Nanobody replacements against ribosomal protein eL30

The nanobody covers a surface of eL30, a large ribosomal subunit protein from Methanosarcina acetivorans, made up of the N-terminal strand, the C-terminal helix and tail, and a short strand with its flanking loops. Every verdict on binding is a prediction drawn from computed structures; nothing is measured.

Target sequence: MMKMKINVDKSLIKAVKTGKVIVGANRTIDAAANGSAKMVVLASNCPEDIKKKIQATDIPVLEYEGTSVELGPVCGKPFTIAAMAILDVGESDILAATA

Starting nanobody: QVQLVESGGGLVQAGGSLRLSCAASGSTSNINNMGWYRQAPGKQRELVAAIASGTRLTYGDFVKGRFTISRGNAKNTVYLQMNSLSVEDTAVYYCAAARRTNSQEIDVYWGQGTQVTVSS

This is the structural model for those sequences.
């Protein structure tokens, strides 16, 4: 029996550094639809039409509590990110957060 | 303070079926998600199936319609119906439960695992 505590930002940073991620609404929708994504992360202000398209798939979704302004820097980008896909979590424990 | 108890694992022939059960006890209020992961020797732990907020179901891509996750009457129990099993499904299956404790932190609880062995 085991308990772990996941800090969402730290775990996302590790996935970006050690895994493979893509950013952007259209790229994320495509990755979720074609099955290449292991999970999707949605900013709290992600437009509903984008959210609905992603949630229609079987891909695990993490709803990020911060806005797209906060999610961008987590992915090392100077712009906002409403949605992102993680194709390979690398050394990150972030997939367990969707359990 | 959350305990997960798995049951239903065992030995089954290829093509067969098993049903796994997981019951959560203890401080179970505000559990957001429950699900199943598996880990085979020499491989990373991978998602099998989960029930996310409300009733949204998710599955690992290797499941391909063979497994079904469902929730029990008490909502602190989840089941995994596994059909059309193959030797590649041999693994320890872990129940997991996730609870968001604040905007940045999620607690994840794991069961001890139940062995599923599929023989050819």
């Amino acid at each position: 029996m085991m308990k772990m505590k996941i800090n969402v930002d730290k775990s996302l940073i590790k996935a970006v550094k050690t895994g493979k991620v893509i950013v952007g609404a259209n790229r994320t929708i495509d990755a979720a639809a074609n099955g290449s994504a292991k999970m999707v992360v949605l900013a709290s202000n992600c437009p509903e039409d984008i959210k609905k398209k992603i949630q229609a798939t079987d891909i695990p979704v993490l709803e990020y509590e911060g806005t797209s302004v906060e999610l961008g820097p987590v992915c090392g980008k100077p712009f906002t990110i409403a949605a992102m896909a993680i194709l390979d979590v690398g050394e990150s424990d972030i997939l367990a957060a969707t359990a | 303070q959350v305990q997960l108890v798995e049951s239903g694992g065992g030995l089954v022939q290829a093509g067969g079926s098993l049903r796994l059960s997981c019951a959560a006890s203890g401080s179970t209020s505000n559990i957001n998600n429950m699900g199943w992961y598996r880990q085979a020797p020499g491989k990373q732990r991978e998602l099998v199936a989960a029930i996310a907020s409300g009733t949204r179901l998710t599955y690992g891509d290797f499941v391909k319609g063979r497994f079904t996750i469902s929730r029990g009457n008490a909502k602190n129990t989840v089941y995994l119906q596994m059909n059309s099993l193959s030797v590649e499904d041999t693994a320890v299956y872990y129940c997991a439960a996730a609870r968001r404790t604040n905007s940045q932190e999620i607690d994840v609880y794991w069961g001890q695992g139940t062995q599923v062995t599929v023989s050819s």

Numbering is sequential along each chain, with no antibody scheme, and residues belong to the nanobody unless marked as the target's. At the start, CDR3 runs alongside the target's N-terminal strand, CDR2 meets the loop around target D58, and CDR1 touches the C-terminal end. Each mutant is built on the best design so far, called the current lead, which is initially the starting nanobody.

1. Are R100T, Q104V and Y109M together likely to hurt the interaction? Yes, predicted binding is far worse. In the current lead, these CDR3 side chains form a salt bridge with target E65, hydrogen-bond to the backbone of target D9 and rest against target K3, respectively. The mutant cannot be placed reliably, and no single replacement can be blamed.

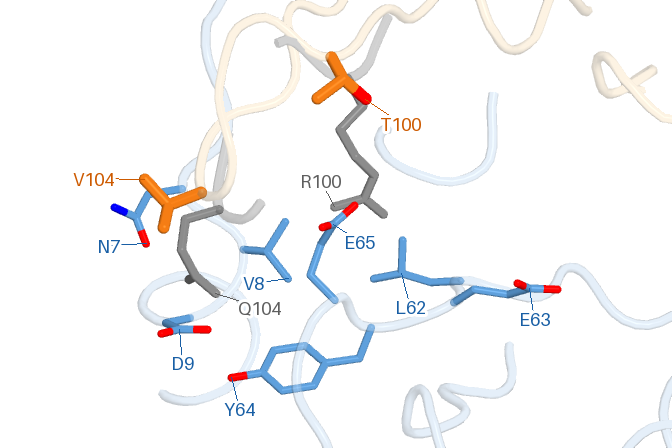
Q104V and R100T near target V8, D9, E63 and E65, with old side chains gray, new ones orange and target residues blue. Here and below, any dashes link polar atoms that lie close in one sampled model; the text goes by what most predictions agree on, which may be fewer bonds.

2. Does E105I retain, exceed or fall short of the current lead's predicted binding? It retains it. In CDR3, glutamate only grazes target K5 and I6, whereas isoleucine lies against target K5 and N7. Elsewhere, N33 loses a hydrogen bond to target A99. The closer fit brings no net gain, and the lead stands.

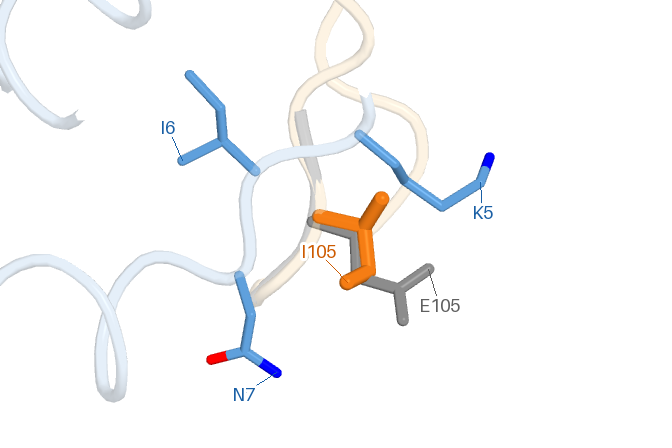
E105I beside target K5, I6 and N7.

3. Is R56S a poorer binder than the current lead? Yes, it is predicted to be far poorer. This CDR2 arginine hydrogen-bonds to the backbone of target Q55, T57 and I59, and without it no dependable complex emerges. Serine is probably too short to span those backbone groups.

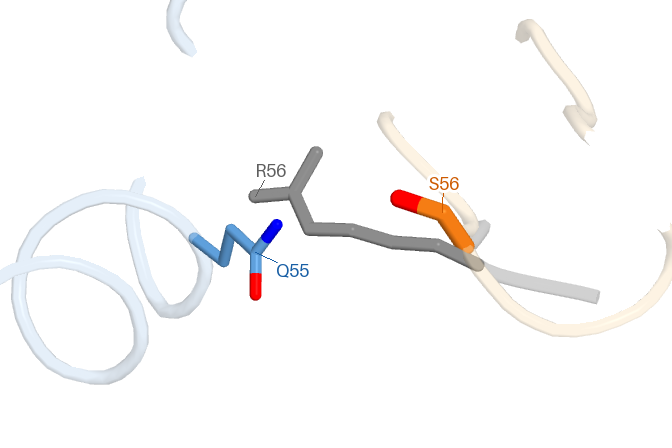
R56S near target Q55, with the old binder laid onto the new pose.

4. Would N33K, T58S and S103P harm the interaction? No, they are expected to help. In CDR1, K33 trades asparagine's bond to the backbone of target A99 for one to the side chain of target T98. In CDR2, S58 keeps target P60 but leaves target D58 and I59, while P103 in CDR3 still touches target E65. The credit cannot be divided, and all three enter the current lead.

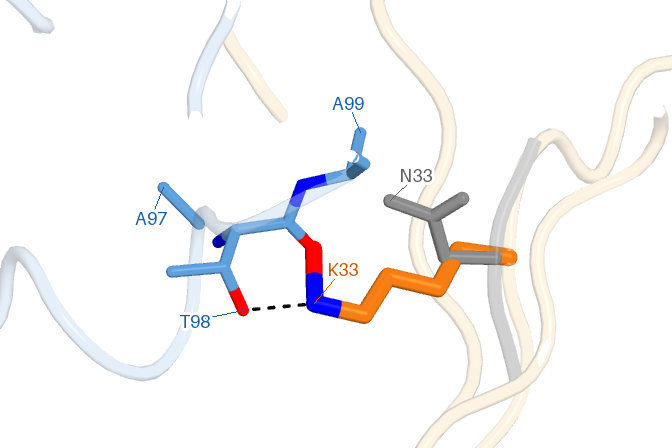
N33K beside target A97, T98 and A99.

5. Does Q104T match, beat or trail the current lead? It matches it in predicted binding and is not kept. Threonine loses glutamine's side-chain bond to the backbone of target D9 but preserves the main-chain pairing with target V8, which may be the more important contact.

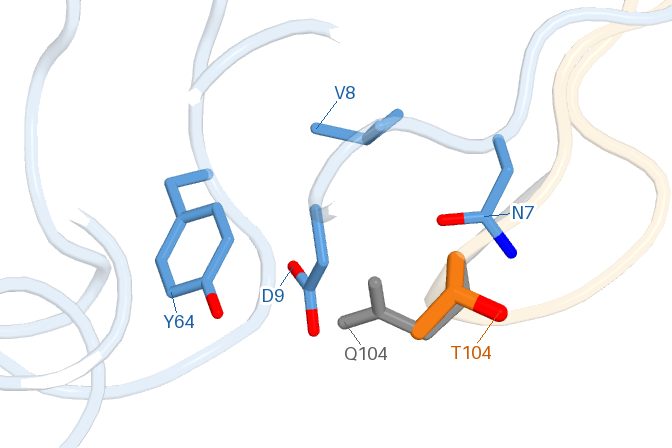
Q104T among target N7, V8, D9 and Y64.

6. Do A98T and E105I make a poorer binder? No, a slightly better one is predicted, and both carry forward. In CDR3, alanine has no stable contact, while T98 touches target A99 and hydrogen-bonds to its backbone. I105 again settles against target K5 and N7. Its earlier neutral result points toward threonine as the contributor, though A98T is not tested alone.

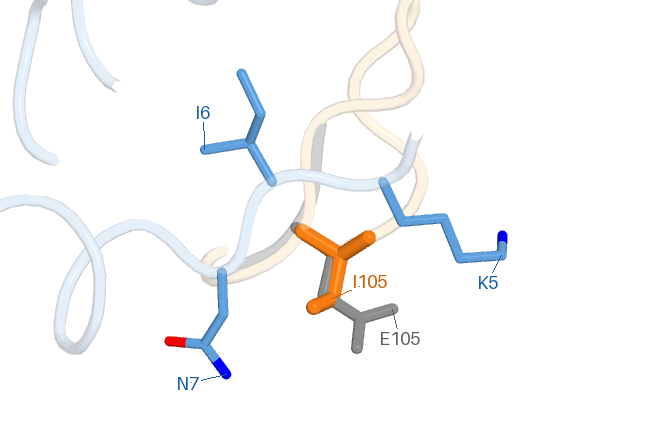
E105I with target K5, I6 and N7.

7. Are K33S and I105D likely to weaken binding? No, predicted binding stays about level, and the lead is unchanged. Serine gives up the bond that K33 now makes to the backbone of target V61 but still touches target A99. Aspartate stays against target K5 and hydrogen-bonds to target N7, so a polar side chain also seems acceptable here.

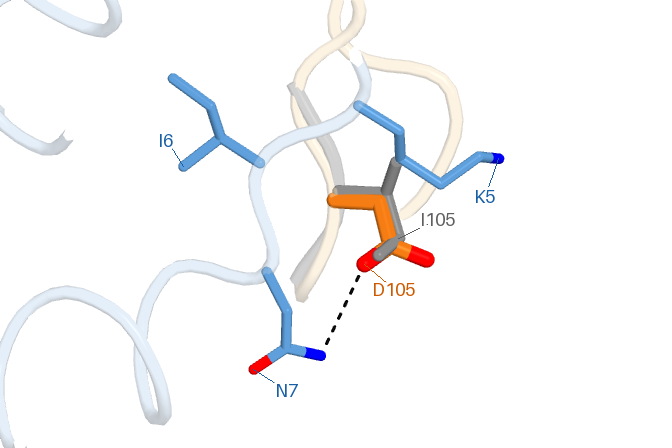
I105D beside target K5, I6 and N7.

8. With R100N, P103R and I106L, does predicted binding hold, rise or fall? It falls sharply. N100 hydrogen-bonds to target E65 but loses arginine's salt bridge there and its bond to the backbone of target E63. R103 adds a salt bridge with target E70, and L106 keeps isoleucine's contacts with target I6, V8 and A97. Losing R100 is a plausible cause, but is not isolated.

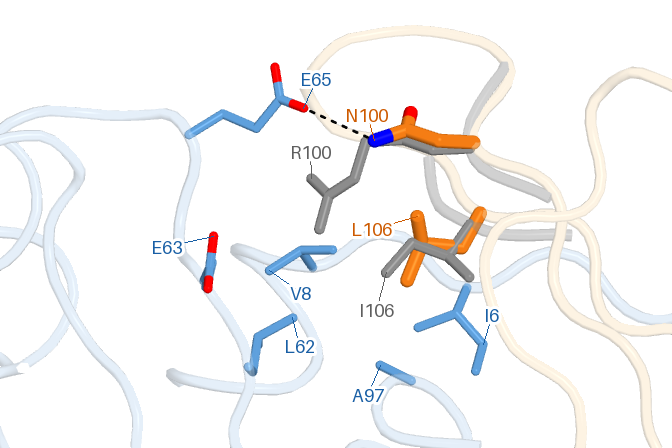
I106L and R100N near target I6, V8, E63, E65 and A97.

9. Is the mutant with M34W and V108F a poorer binder? Yes, far poorer in the prediction. In CDR1, M34 only brushes target A99, and tryptophan finds no lasting contact. In CDR3, F108 keeps valine's contacts with target M4, I6 and A96, but framework Y37 loses its bonds to the backbone of target L95 and A96. Added bulk at either position may shift the fit against the helix.

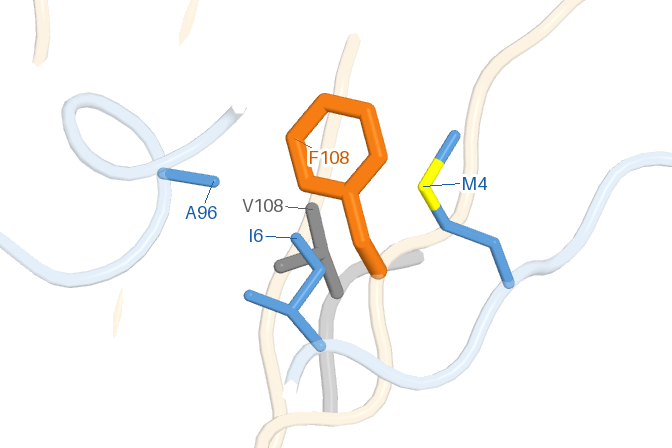
V108F among target M4, I6 and A96.

10. Should M34R and Q104T be expected to hurt the interaction? No, it is predicted to stay about the same, and neither is kept. Arginine, like methionine, scarcely reaches target A99. Threonine again drops the bond to target D9 while remaining paired with target V8.

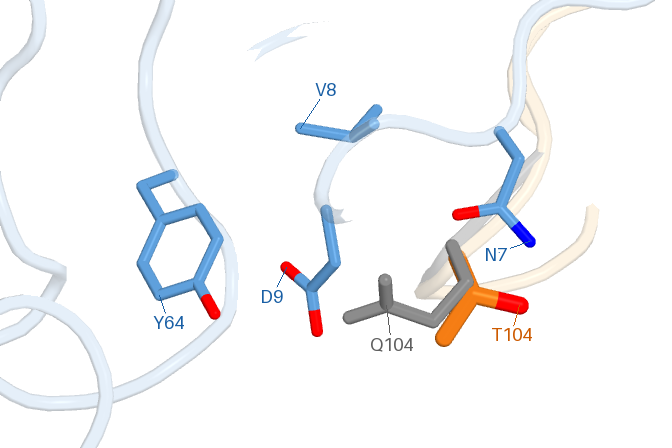
Q104T near target N7, V8, D9 and Y64.

11. Does the mutant with T98S and N102S retain, exceed or fall short of the current lead's binding? It is predicted to retain it, so the lead stays. S98 loses threonine's contacts with target A99, suggesting that they are dispensable. Position 102 in CDR3 has no consistent target contact with either side chain.

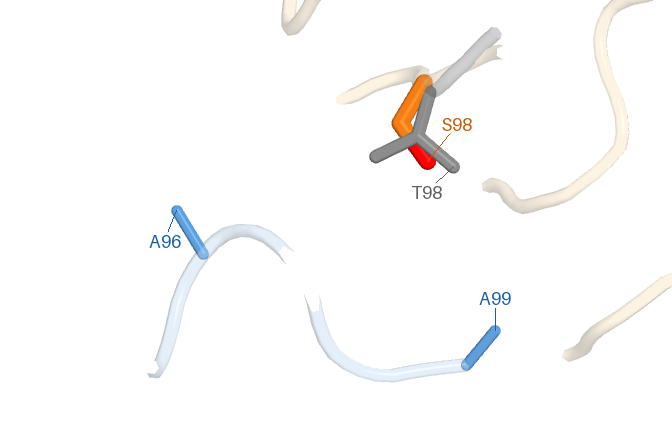
T98S beside target A96 and A99.

12. Do Y59N, P103N and V108Q give a poorer binder? Yes, a much poorer one is predicted. In the current lead, Y59 in CDR2 pairs with target D58, P103 touches target E65, and V108 sits among target M4, I6 and A96. The mutant has no trustworthy pose. Polar glutamine may suit that hydrophobic patch badly, although the other replacements could contribute.

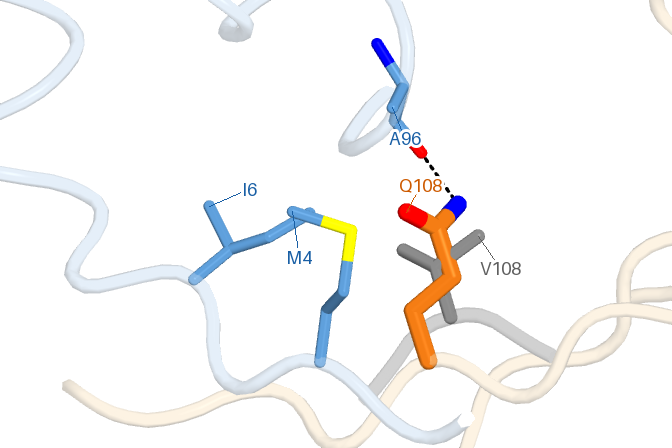
V108Q among target M4, I6 and A96.

13. Is N102A likely to hurt the interaction? No, it improves predicted binding and joins the current lead. Neither side chain holds a contact with the target. Nearby, Q104 comes to lie against target Y64 and E65, while P103 leaves target E65. Alanine may alter the loop's preferred shape, but direct contacts do not explain the gain.

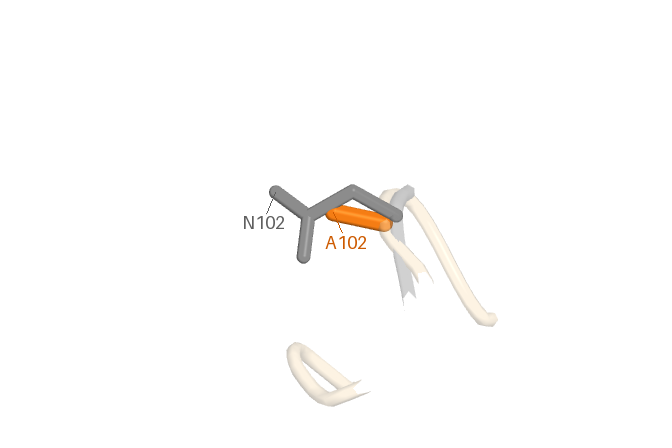
N102A, with no target residue close enough to be drawn.

14. Do K33S, S58A and I105D maintain, raise or lower predicted binding? They maintain it and are not adopted. S33 loses the bond to target V61, and D105 exchanges packing for a hydrogen bond to target N7. A58 rests on target P60 as serine does, suggesting that the hydroxyl is unnecessary.

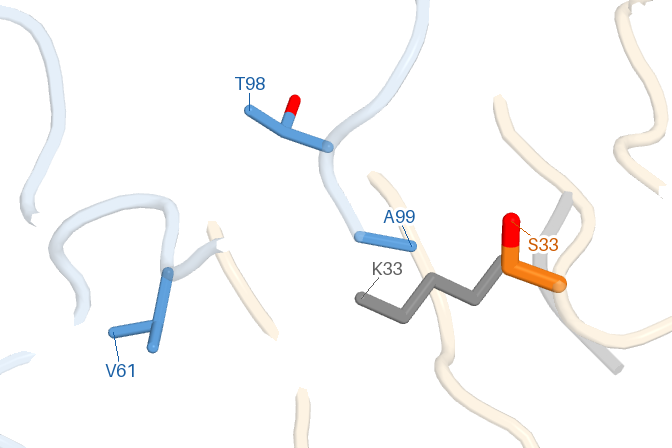
K33S near target V61, T98 and A99.

15. Is the mutant with T98S, Q104G and I105E a poorer binder? No, it is modelled as equivalent, leaving the lead in place. S98 keeps the bond to target A99, while E105 only skims the target strand. Glycine loses glutamine's packing against target Y64 and E65, yet its backbone bonds to target V8 and E65. Position 104 appears to work largely through its main chain.

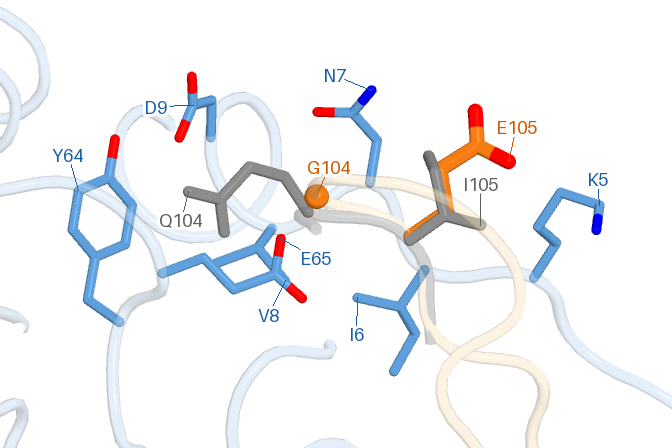
Q104G and I105E near target K5, N7, V8, Y64 and E65.

16. Would R56V, T98A and Y109V damage the interaction? Yes, the predicted loss is large. The replaced side chains engage the backbone of target Q55, T57 and I59, target A99 and target K3, respectively, and the mutant yields no reliable placement. Valine cannot supply arginine's hydrogen bonds, which fits the R56S result, though all three replacements may matter.

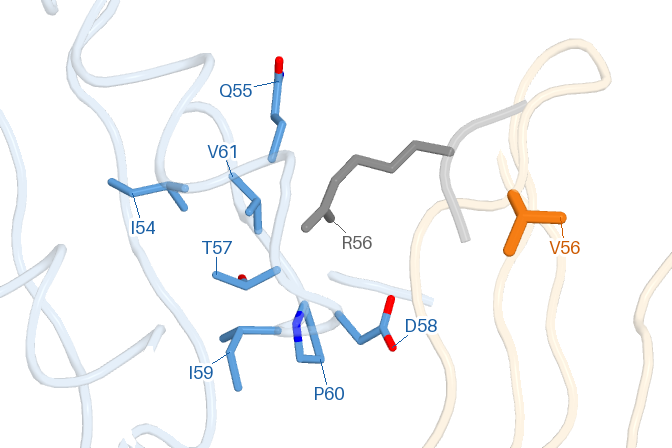
R56V beside the target segment from I54 to V61.

17. Does the mutant with K33S and Q104T equal, exceed or fall short of the current lead? It falls slightly short in predicted binding. S33 loses the bond to target V61, and T104 leaves target Y64 and E65 for target D9 while still pairing with target V8. Both replacements are tolerated elsewhere, so these losses are probably minor.

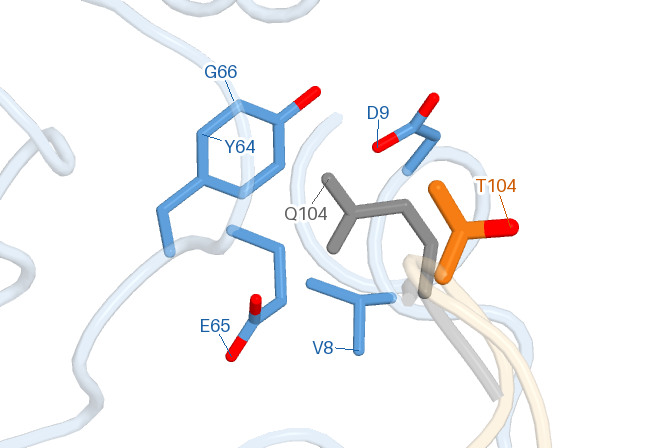
Q104T among target V8, D9, Y64, E65 and G66.

18. Do K33S, M34R and Q104T make a poorer binder? No, predicted binding is about equal, and the lead remains. S33 and T104 again give up contacts with target V61, Y64 and E65, and R34 hardly meets target A99. The contacts do not explain the small difference from the previous mutant.

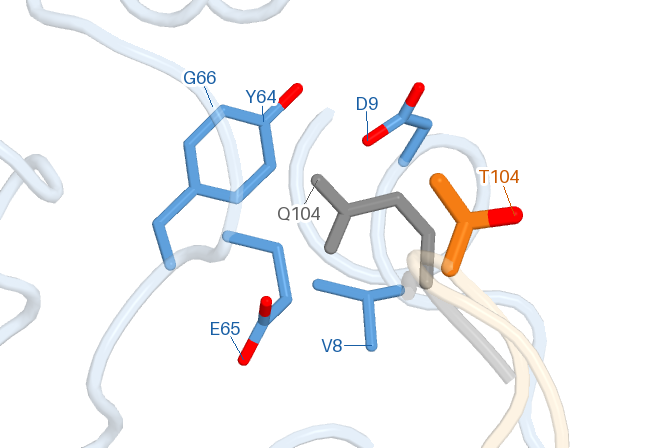
Q104T with target V8, D9, Y64, E65 and G66.

19. Are R56M, R100K and D107E likely to hurt the interaction? Yes, predicted binding is far weaker. Methionine loses arginine's bonds to the backbone of target Q55, T57 and I59. K100 forms a salt bridge with target E65 but lacks the bond to target E63, while E107 preserves aspartate's salt bridge with target K3. Given R56S, position 56 is the likeliest cause, though this mutant does not isolate it.

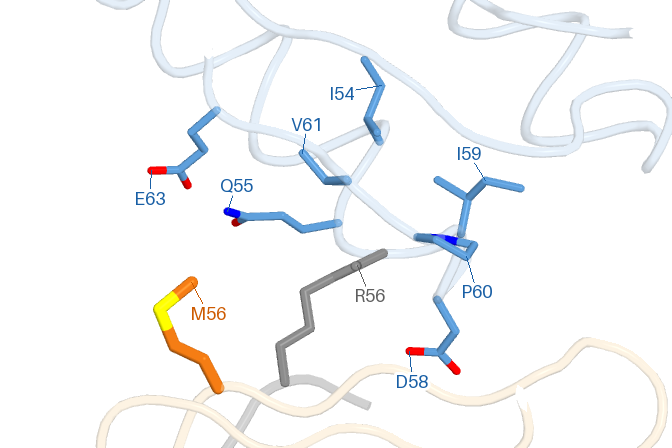
R56M near target Q55, D58, I59 and E63.

The best design overall is mutant 13, which carries N33K, T58S, A98T, N102A, S103P and E105I. Its modelled interface is confident, and it is predicted to bind far better than the start.

Final nanobody: QVQLVESGGGLVQAGGSLRLSCAASGSTSNINKMGWYRQAPGKQRELVAAIASGTRLSYGDFVKGRFTISRGNAKNTVYLQMNSLSVEDTAVYYCAATRRTAPQIIDVYWGQGTQVTVSS

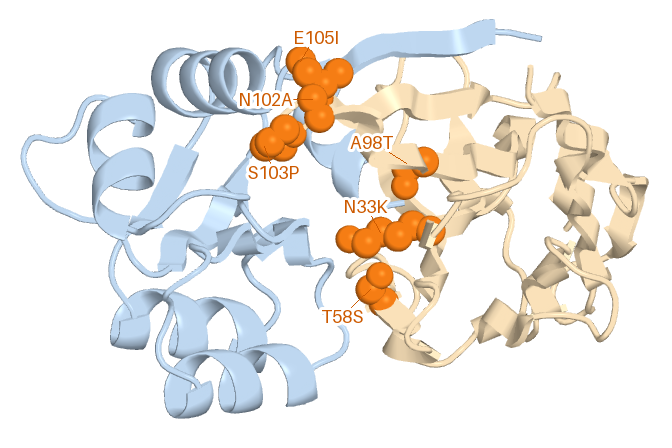
The whole final complex, with the target pale blue, the binder pale orange and side chains that differ from the start as orange spheres.

Against this target, the predictions favor a binder that satisfies exposed backbone. Positions 104, 106, 108 and 110 pair main chain to main chain with target V8, I6, M4 and M2, while Y37 bonds to the backbone of the target's C-terminal helix. The clearest side-chain preference is arginine at 56, whose reach and hydrogen-bond donors suit the backbone of target Q55, T57 and I59. Arginine at 100, beside target E63 and E65, and a compact hydrophobic residue at 108 also appear favored, although that evidence comes from combined replacements.

Alanine is preferred at 102, apparently through an indirect effect. The best design also keeps hydrophobic I106, acidic D107 facing target K3, and tyrosines at 59 and 109, none of them tested alone. Positions 33, 58, 98, 104 and 105 accept several side chains with little predicted change. The predictions argue against replacing R56 or R100, and against putting a bulky or polar residue at 108.